Residue replacements in a nanobody directed at an HPt domain

The target is an HPt domain-containing protein from Planktothricoides, with the sequence: MINPHRWAEISGGDKAFEIKLLAIYLEQTEGYLADLKKGLINYYAVLVAKLAHQIKGASANVGIEDIAEIARSLQANAKSHHIKVADGLIGELNQLNSLLQQLKNYVADLKLRNGSSAEYREHLGKISRWQTT

The starting binder is a nanobody (VHH) of 119 residues: QVQLVESGGGLVQAGGSLRLSCAASGSISRIYAYGWYRQAPGKQRELVAAIWSDDDKNYADSVKGRFTISRDNAKNTVYLQMNSLKPGDTAVYYCNLFPDSDGILRFYWGQGTQVTVSS

The site is largely helical. Target residues Ile10, Phe17, Leu21, Ile24, Tyr25, Ala58 and Val62 supply its nonpolar surface, accompanied by polar residues such as Lys20, Gln28, Gln54 and Asn61. The nanobody meets it with all three CDR loops and part of its framework. Numbering is sequential along each chain and follows no antibody scheme. All structures and binding effects described here are computational predictions, and none has been measured.

The first design makes three replacements in the binder: Asp56 to Tyr in CDR2, and Asp102 to Gly and Ile104 to Val in CDR3. Asp56 forms a salt bridge with target Lys20, Asp102 grazes target Gln54, and Ile104 rests on target Gln54 and Gly57. Predicted affinity improves over the start. Tyr56 lies against target Ala16 and Lys20, Gly102 remains marginal, and Val104 only brushes target Asn61. The gain cannot be assigned to any one replacement, and all three are carried forward.

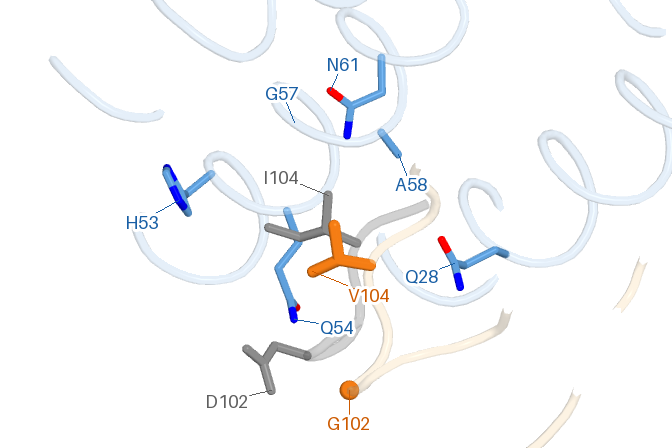
Ile104 to Val and Asp102 to Gly near target Gln54, Gly57 and Asn61, with old side chains gray, new ones orange and target residues blue. Throughout, dashed lines are the polar contacts of just the one model drawn; only those that persist from model to model count as bonds in the text.

The next design replaces Ala33, a CDR1 residue with no persistent target contact, with Met. In this variant, the binder's modelled hold on the target is stronger. Met33 reaches target Phe17, and its long, flexible side chain probably fills space beside the ring that a methyl group leaves empty. Met33 is kept.

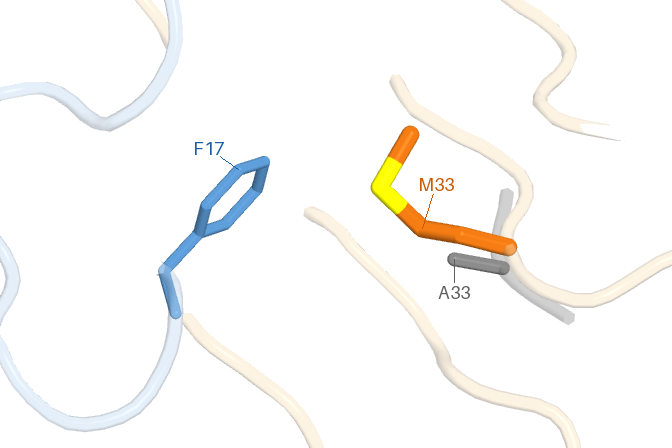
Ala33 to Met beside target Phe17.

The neighbouring binder residue, Tyr32, lies against target Ile24 and is changed to Ile. The computed effect on binding is highly unfavorable. Ile32 still meets target Ile24, but binder Leu105 no longer does. The broad aromatic ring may support the surrounding packing in a way that a branched side chain cannot, and Tyr32 stays.

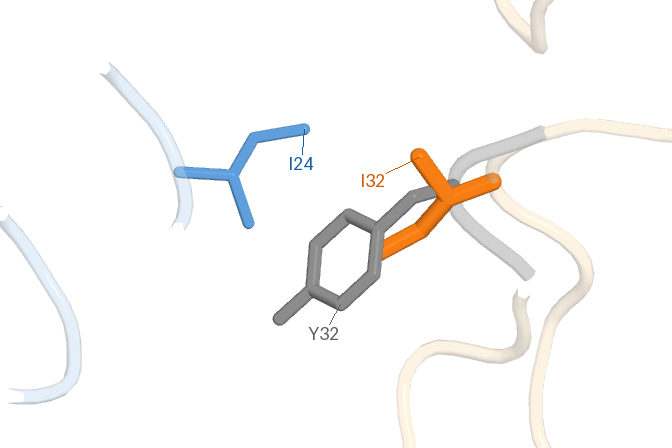
Binder Tyr32 to Ile beside target Ile24.

Val104 to Ile restores the starting residue at a position where valine only skims target Gln28, Tyr32, Gln54, Gly57 and Asn61. For binding, the replacement is predicted to be beneficial. Ile104 settles onto target Gln54 and Gly57, while binder Phe98 gains contact with target Val62 and binder Asp100 hydrogen bonds to target Gln28. The extra carbon seems to help seat CDR3 as a whole. Ile104 joins the best design so far.

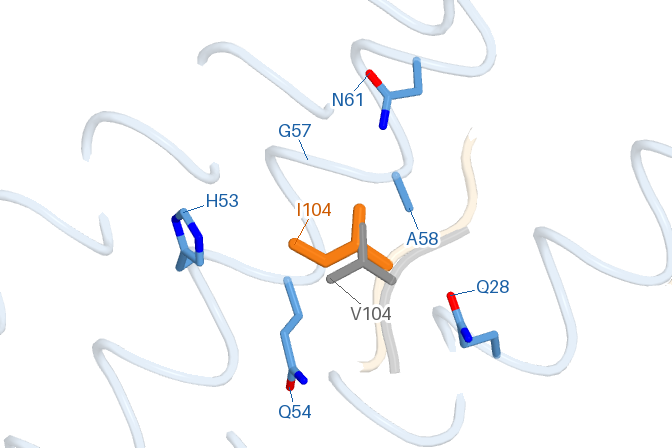
Val104 to Ile among target Gln28, Gln54, Gly57 and Asn61.

Phe98 to Tyr alters a CDR3 ring that sits against target Leu21, Ile24 and Val62. Built from the best design so far, this variant is predicted to be the weaker binder. Tyr98 keeps target Leu21 and Val62 but loses Ile24. Although the backbone of binder Phe107 gains a hydrogen bond to target Asn61, binder Ile104 leaves target Gln54 and Gly57, and binder Leu105 leaves target Tyr25. A hydroxyl is probably awkward in these nonpolar surroundings, and Phe98 is retained.

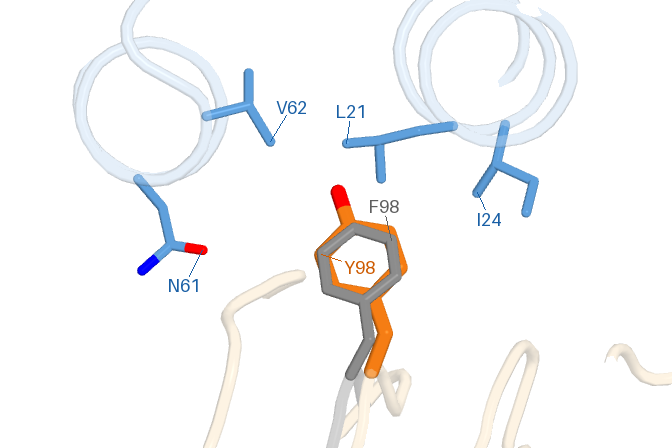
Phe98 to Tyr with target Leu21, Ile24, Asn61 and Val62.

Pro99 to Val changes a CDR3 residue that makes no lasting contact with the target. Once it is made, the binder is expected to grip more tightly than the best design so far. Val99 makes no lasting contact either, so the contacts do not explain the gain, though release of proline's backbone constraint is one possibility. Val99 is carried forward.

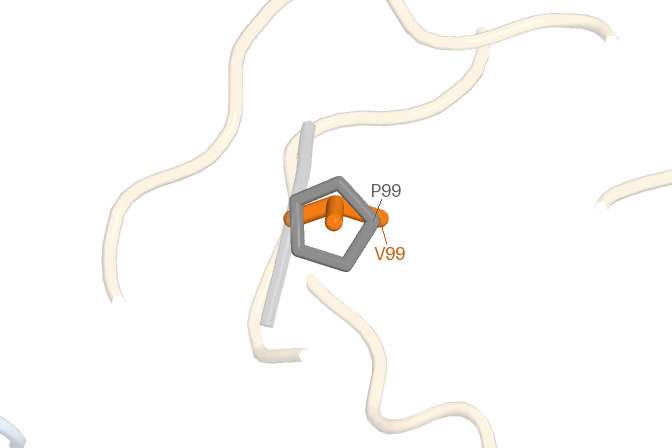
Pro99 to Val, with the old binder superimposed on the new pose and no target residue near enough to draw.

Another design combines Trp52 to Tyr, Asn58 to Tyr and Leu105 to Glu. In CDR2, Trp52 covers target Phe17, Lys20, Leu21 and Ile24, while Asn58 touches target Phe17 and hydrogen bonds to target Asp14. In CDR3, Leu105 nestles among target Ile24, Tyr25, Gln28 and Ala58, its backbone hydrogen bonded to target Asn61. Predicted affinity falls sharply, and the design is discarded. No reliable arrangement of the complex emerges, so new contacts cannot be described. Burying a charge in place of leucine is a plausible cause, but it is not isolated.

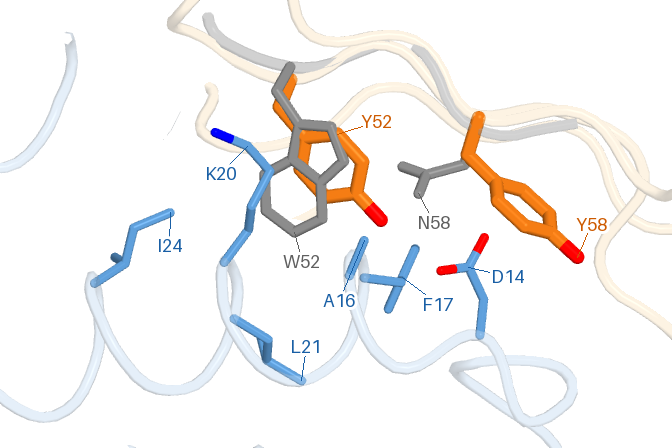
Trp52 to Tyr and Asn58 to Tyr, superimposed on the earlier design's pose, near target Asp14, Phe17, Lys20 and Ile24.

Ile104 to Glu places an acid at the binder position resting on target Gln54 and Gly57. In this variant, the modelled hold is weaker. Glu104 keeps only Gly57. Binder Leu105 loses target Ala58 and its backbone hydrogen bond to target Asn61, which now bonds to the backbone of binder Phe107. A carboxylate that prefers water presumably seats the loop less well, and Ile104 stays.

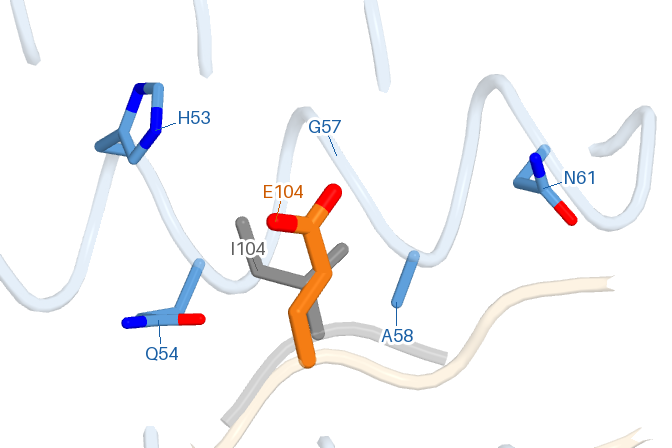
Ile104 to Glu near target Gln54, Gly57, Ala58 and Asn61.

Phe98 to Ile, Leu105 to Ser and Phe107 to Tyr are then made together in CDR3. Phe98 and Leu105 share target Ile24 among their contacts, and Phe107 leans on target Ile10 and Leu21. The computed effect is strongly unfavorable, and the binder cannot be placed with confidence. Loss of nonpolar surface across the loop is a likely reason, although the individual contributions are unresolved. None is kept.

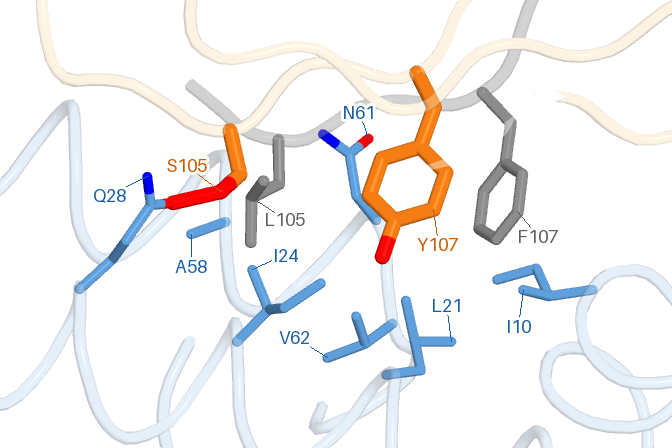
Leu105 to Ser and Phe107 to Tyr with target Ile10, Leu21, Ile24 and Ala58.

Phe98 to Ile is next made alone, removing the ring that meets target Leu21, Ile24 and Val62. For binding, it is predicted to be harmful. Ile98 reaches only Leu21. Binder Phe107 picks up target Asn61 and Val62, but binder Leu105 loses target Ile24 and Gln28. Isoleucine appears too short to span this patch, and it is not adopted.

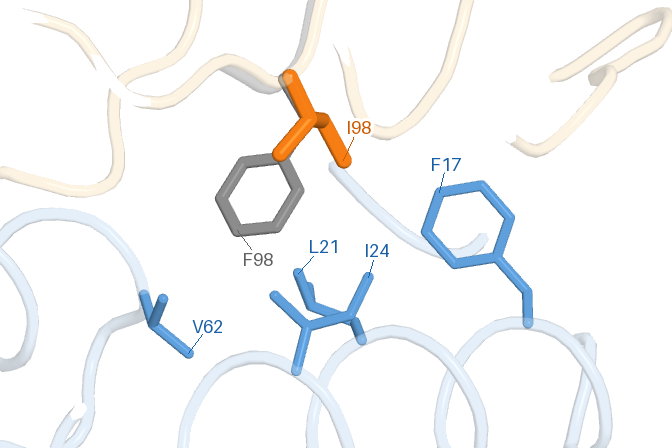
Phe98 to Ile with target Phe17, Leu21, Ile24 and Val62.

The following design joins Asp54 to Asn, Leu105 to Phe and Phe107 to Lys. Binder Asp54, in CDR2, forms a salt bridge with target Lys20, Leu105 occupies the patch around target Tyr25 and Ala58, and Phe107 covers target Ile10 and Leu21. Compared with the best design so far, the variant is predicted to be much the weaker binder, and it is set aside. Its position on the target is uncertain. A lost charge pair, crowding at 105 or lysine against nonpolar residues could each contribute.

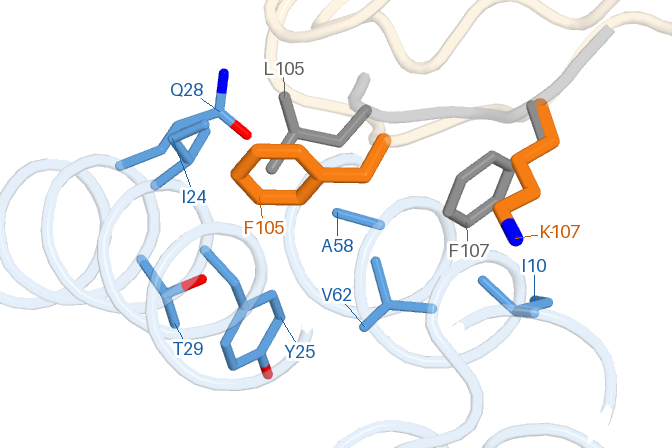
Leu105 to Phe and Phe107 to Lys, superimposed on the earlier design's pose, near target Ile10, Ile24, Tyr25 and Ala58.

Asp54 to Ser, Ile104 to Leu and Leu105 to Ile change the partner of target Lys20 and the adjacent binder residues lying on target Gly57 and Ile24, among others. Once these are made, the binder is expected to grip far more loosely. Ser54 scarcely reaches target Lys20, Leu104 adds target Ala58, and Ile105 loses target Ile24 while keeping its other contacts. The missing salt bridge, the altered branching or both may be responsible. The best design so far is unchanged.

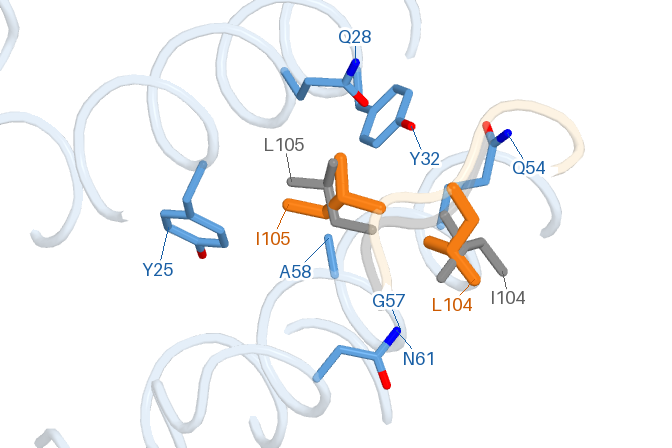
Leu105 to Ile and Ile104 to Leu near target Tyr25, Gln28, Gln54 and Ala58.

Phe98 to Trp enlarges the binder ring that contacts target Leu21, Ile24 and Val62. Predicted affinity is greatly diminished. Trp98 lies instead on target Ile10, Phe17 and Leu21. Binder Phe107 loses target Leu21 and binder Leu105 loses target Gln28 and Ala58, although binder Tyr32 gains a hydrogen bond to that glutamine. The indole probably displaces its neighbours. Together with the Tyr and Ile variants, this suggests a space suited to phenylalanine, which stays.

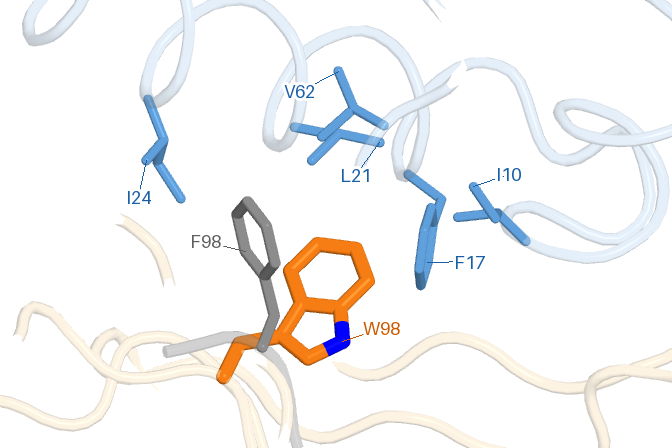
Phe98 to Trp with target Ile10, Phe17, Leu21, Ile24 and Val62.

Tyr56 to Asp returns the starting residue to a binder position where the ring lies along target Ala16 and Lys20. In this variant, the modelled hold is essentially unchanged. Asp56 gives up Ala16 but recovers the salt bridge to Lys20, so charge pairing and ring packing seem to be of similar value here. The best design so far keeps Tyr56.

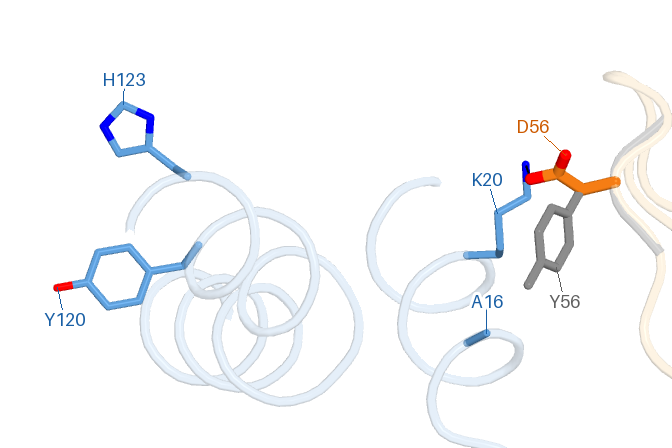
Tyr56 to Asp beside target Ala16 and Lys20.

Asp54 to Arg, Gly103 to Asn and Ile104 to Lys come together in the next design. Asp54 pairs with target Lys20, the Gly103 backbone hydrogen bonds to target Tyr32, and Ile104 rests on target Gln54 and Gly57. The computed effect is severely unfavorable, and no dependable binding geometry is found. Repulsion between Arg54 and target Lys20, reduced backbone freedom at 103 and a charge at 104 are all possible causes. None of the three is retained.

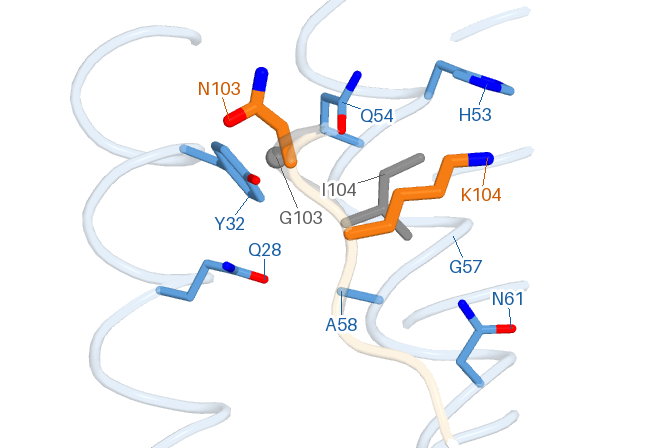
Ile104 to Lys and Gly103 to Asn near target Tyr32, Gln54 and Gly57.

Trp52 to Val shrinks the CDR2 residue spanning target Phe17, Lys20, Leu21 and Ile24. Built from the best design so far, the variant is predicted to be neither clearly stronger nor weaker. Val52 touches only Phe17. Binder Asn58 loses target Phe17, and binder Leu105 loses target Tyr25 and Ala58. New contacts may compensate, since binder Met33 reaches target Leu21, binder Leu47 meets target Gly12, and binder Tyr56 hydrogen bonds to target Asp14. Trp52 remains in place.

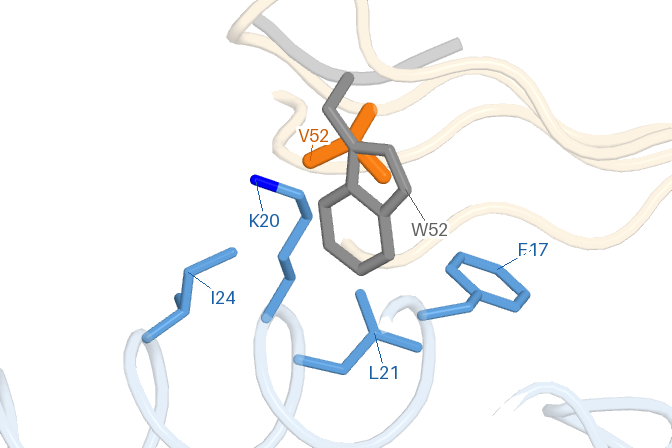
Trp52 to Val with target Phe17, Lys20, Leu21 and Ile24.

Gly102 to Asp reverses an early replacement at a binder position that only grazes target Gln54. For binding, it is predicted to be inconsequential. Asp102 is equally peripheral, which probably explains the tolerance, and Gly102 stays. Each replacement of the first design has thus been undone without predicted loss, albeit in later backgrounds, leaving their joint gain unexplained.

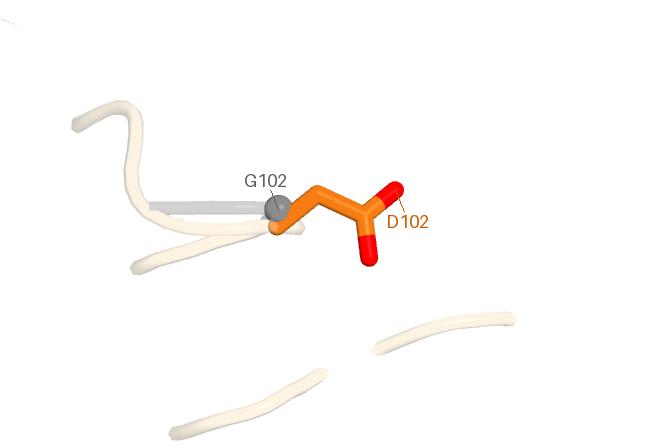
Gly102 to Asp, with no target residue near enough to draw.

Asp54 to Glu lengthens the binder acid that pairs with target Lys20. Once it is made, the binder is expected to grip about as tightly as the best design so far. Glu54 preserves the salt bridge, presumably because the flexible lysine accommodates either length. Asp54 is retained.

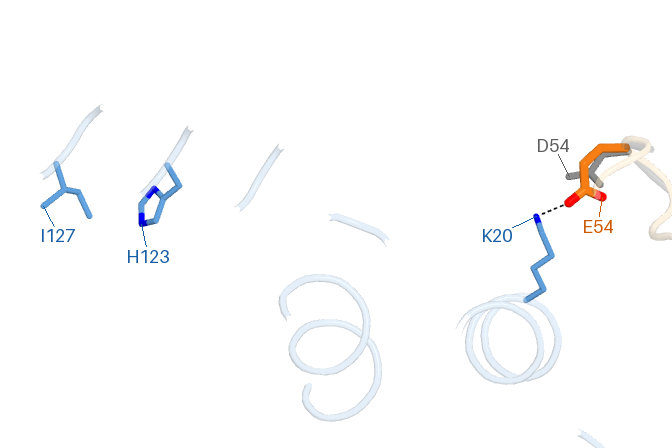
Asp54 to Glu near target Lys20, His123 and Ile127.

The best design overall carries Ala33 to Met, Asp56 to Tyr, Pro99 to Val and Asp102 to Gly. Its interface is modelled with confidence, and it is predicted to bind far better than the start. Its sequence is: QVQLVESGGGLVQAGGSLRLSCAASGSISRIYMYGWYRQAPGKQRELVAAIWSDDYKNYADSVKGRFTISRDNAKNTVYLQMNSLKPGDTAVYYCNLFVDSGGILRFYWGQGTQVTVSS

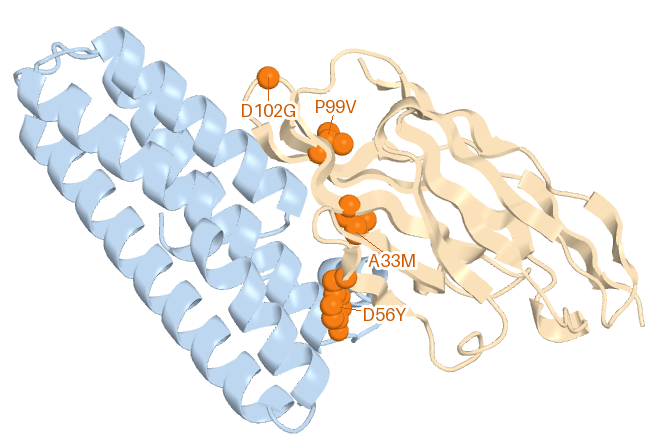
The whole final complex, with the target pale blue, the binder pale orange and side chains that differ from the start as orange spheres.

For this target, the predictions favor a closely fitted, nonpolar CDR3. Phenylalanine suits binder position 98, against target Leu21, Ile24 and Val62, better than a smaller, larger or hydroxylated residue. Isoleucine at 104 is preferred to valine or glutamate over target Gln54 and Gly57. Binder Leu105 and Phe107 also appear worth preserving, although they are only ever changed in combinations. In CDR1 the predictions favor tyrosine at 32 against target Ile24 and methionine at 33 against target Phe17, and away from the contacts they prefer valine to proline at 99.

CDR2 appears more permissive, accepting Trp or Val at 52, Tyr or Asp at 56, and either acid at 54 opposite target Lys20. Every design lacking the acid at 54 fares much worse, though each also alters CDR3. The predictions therefore favor keeping that charge pair, and avoiding charged, polar or ill-fitting side chains where CDR3 lies against the target's helices.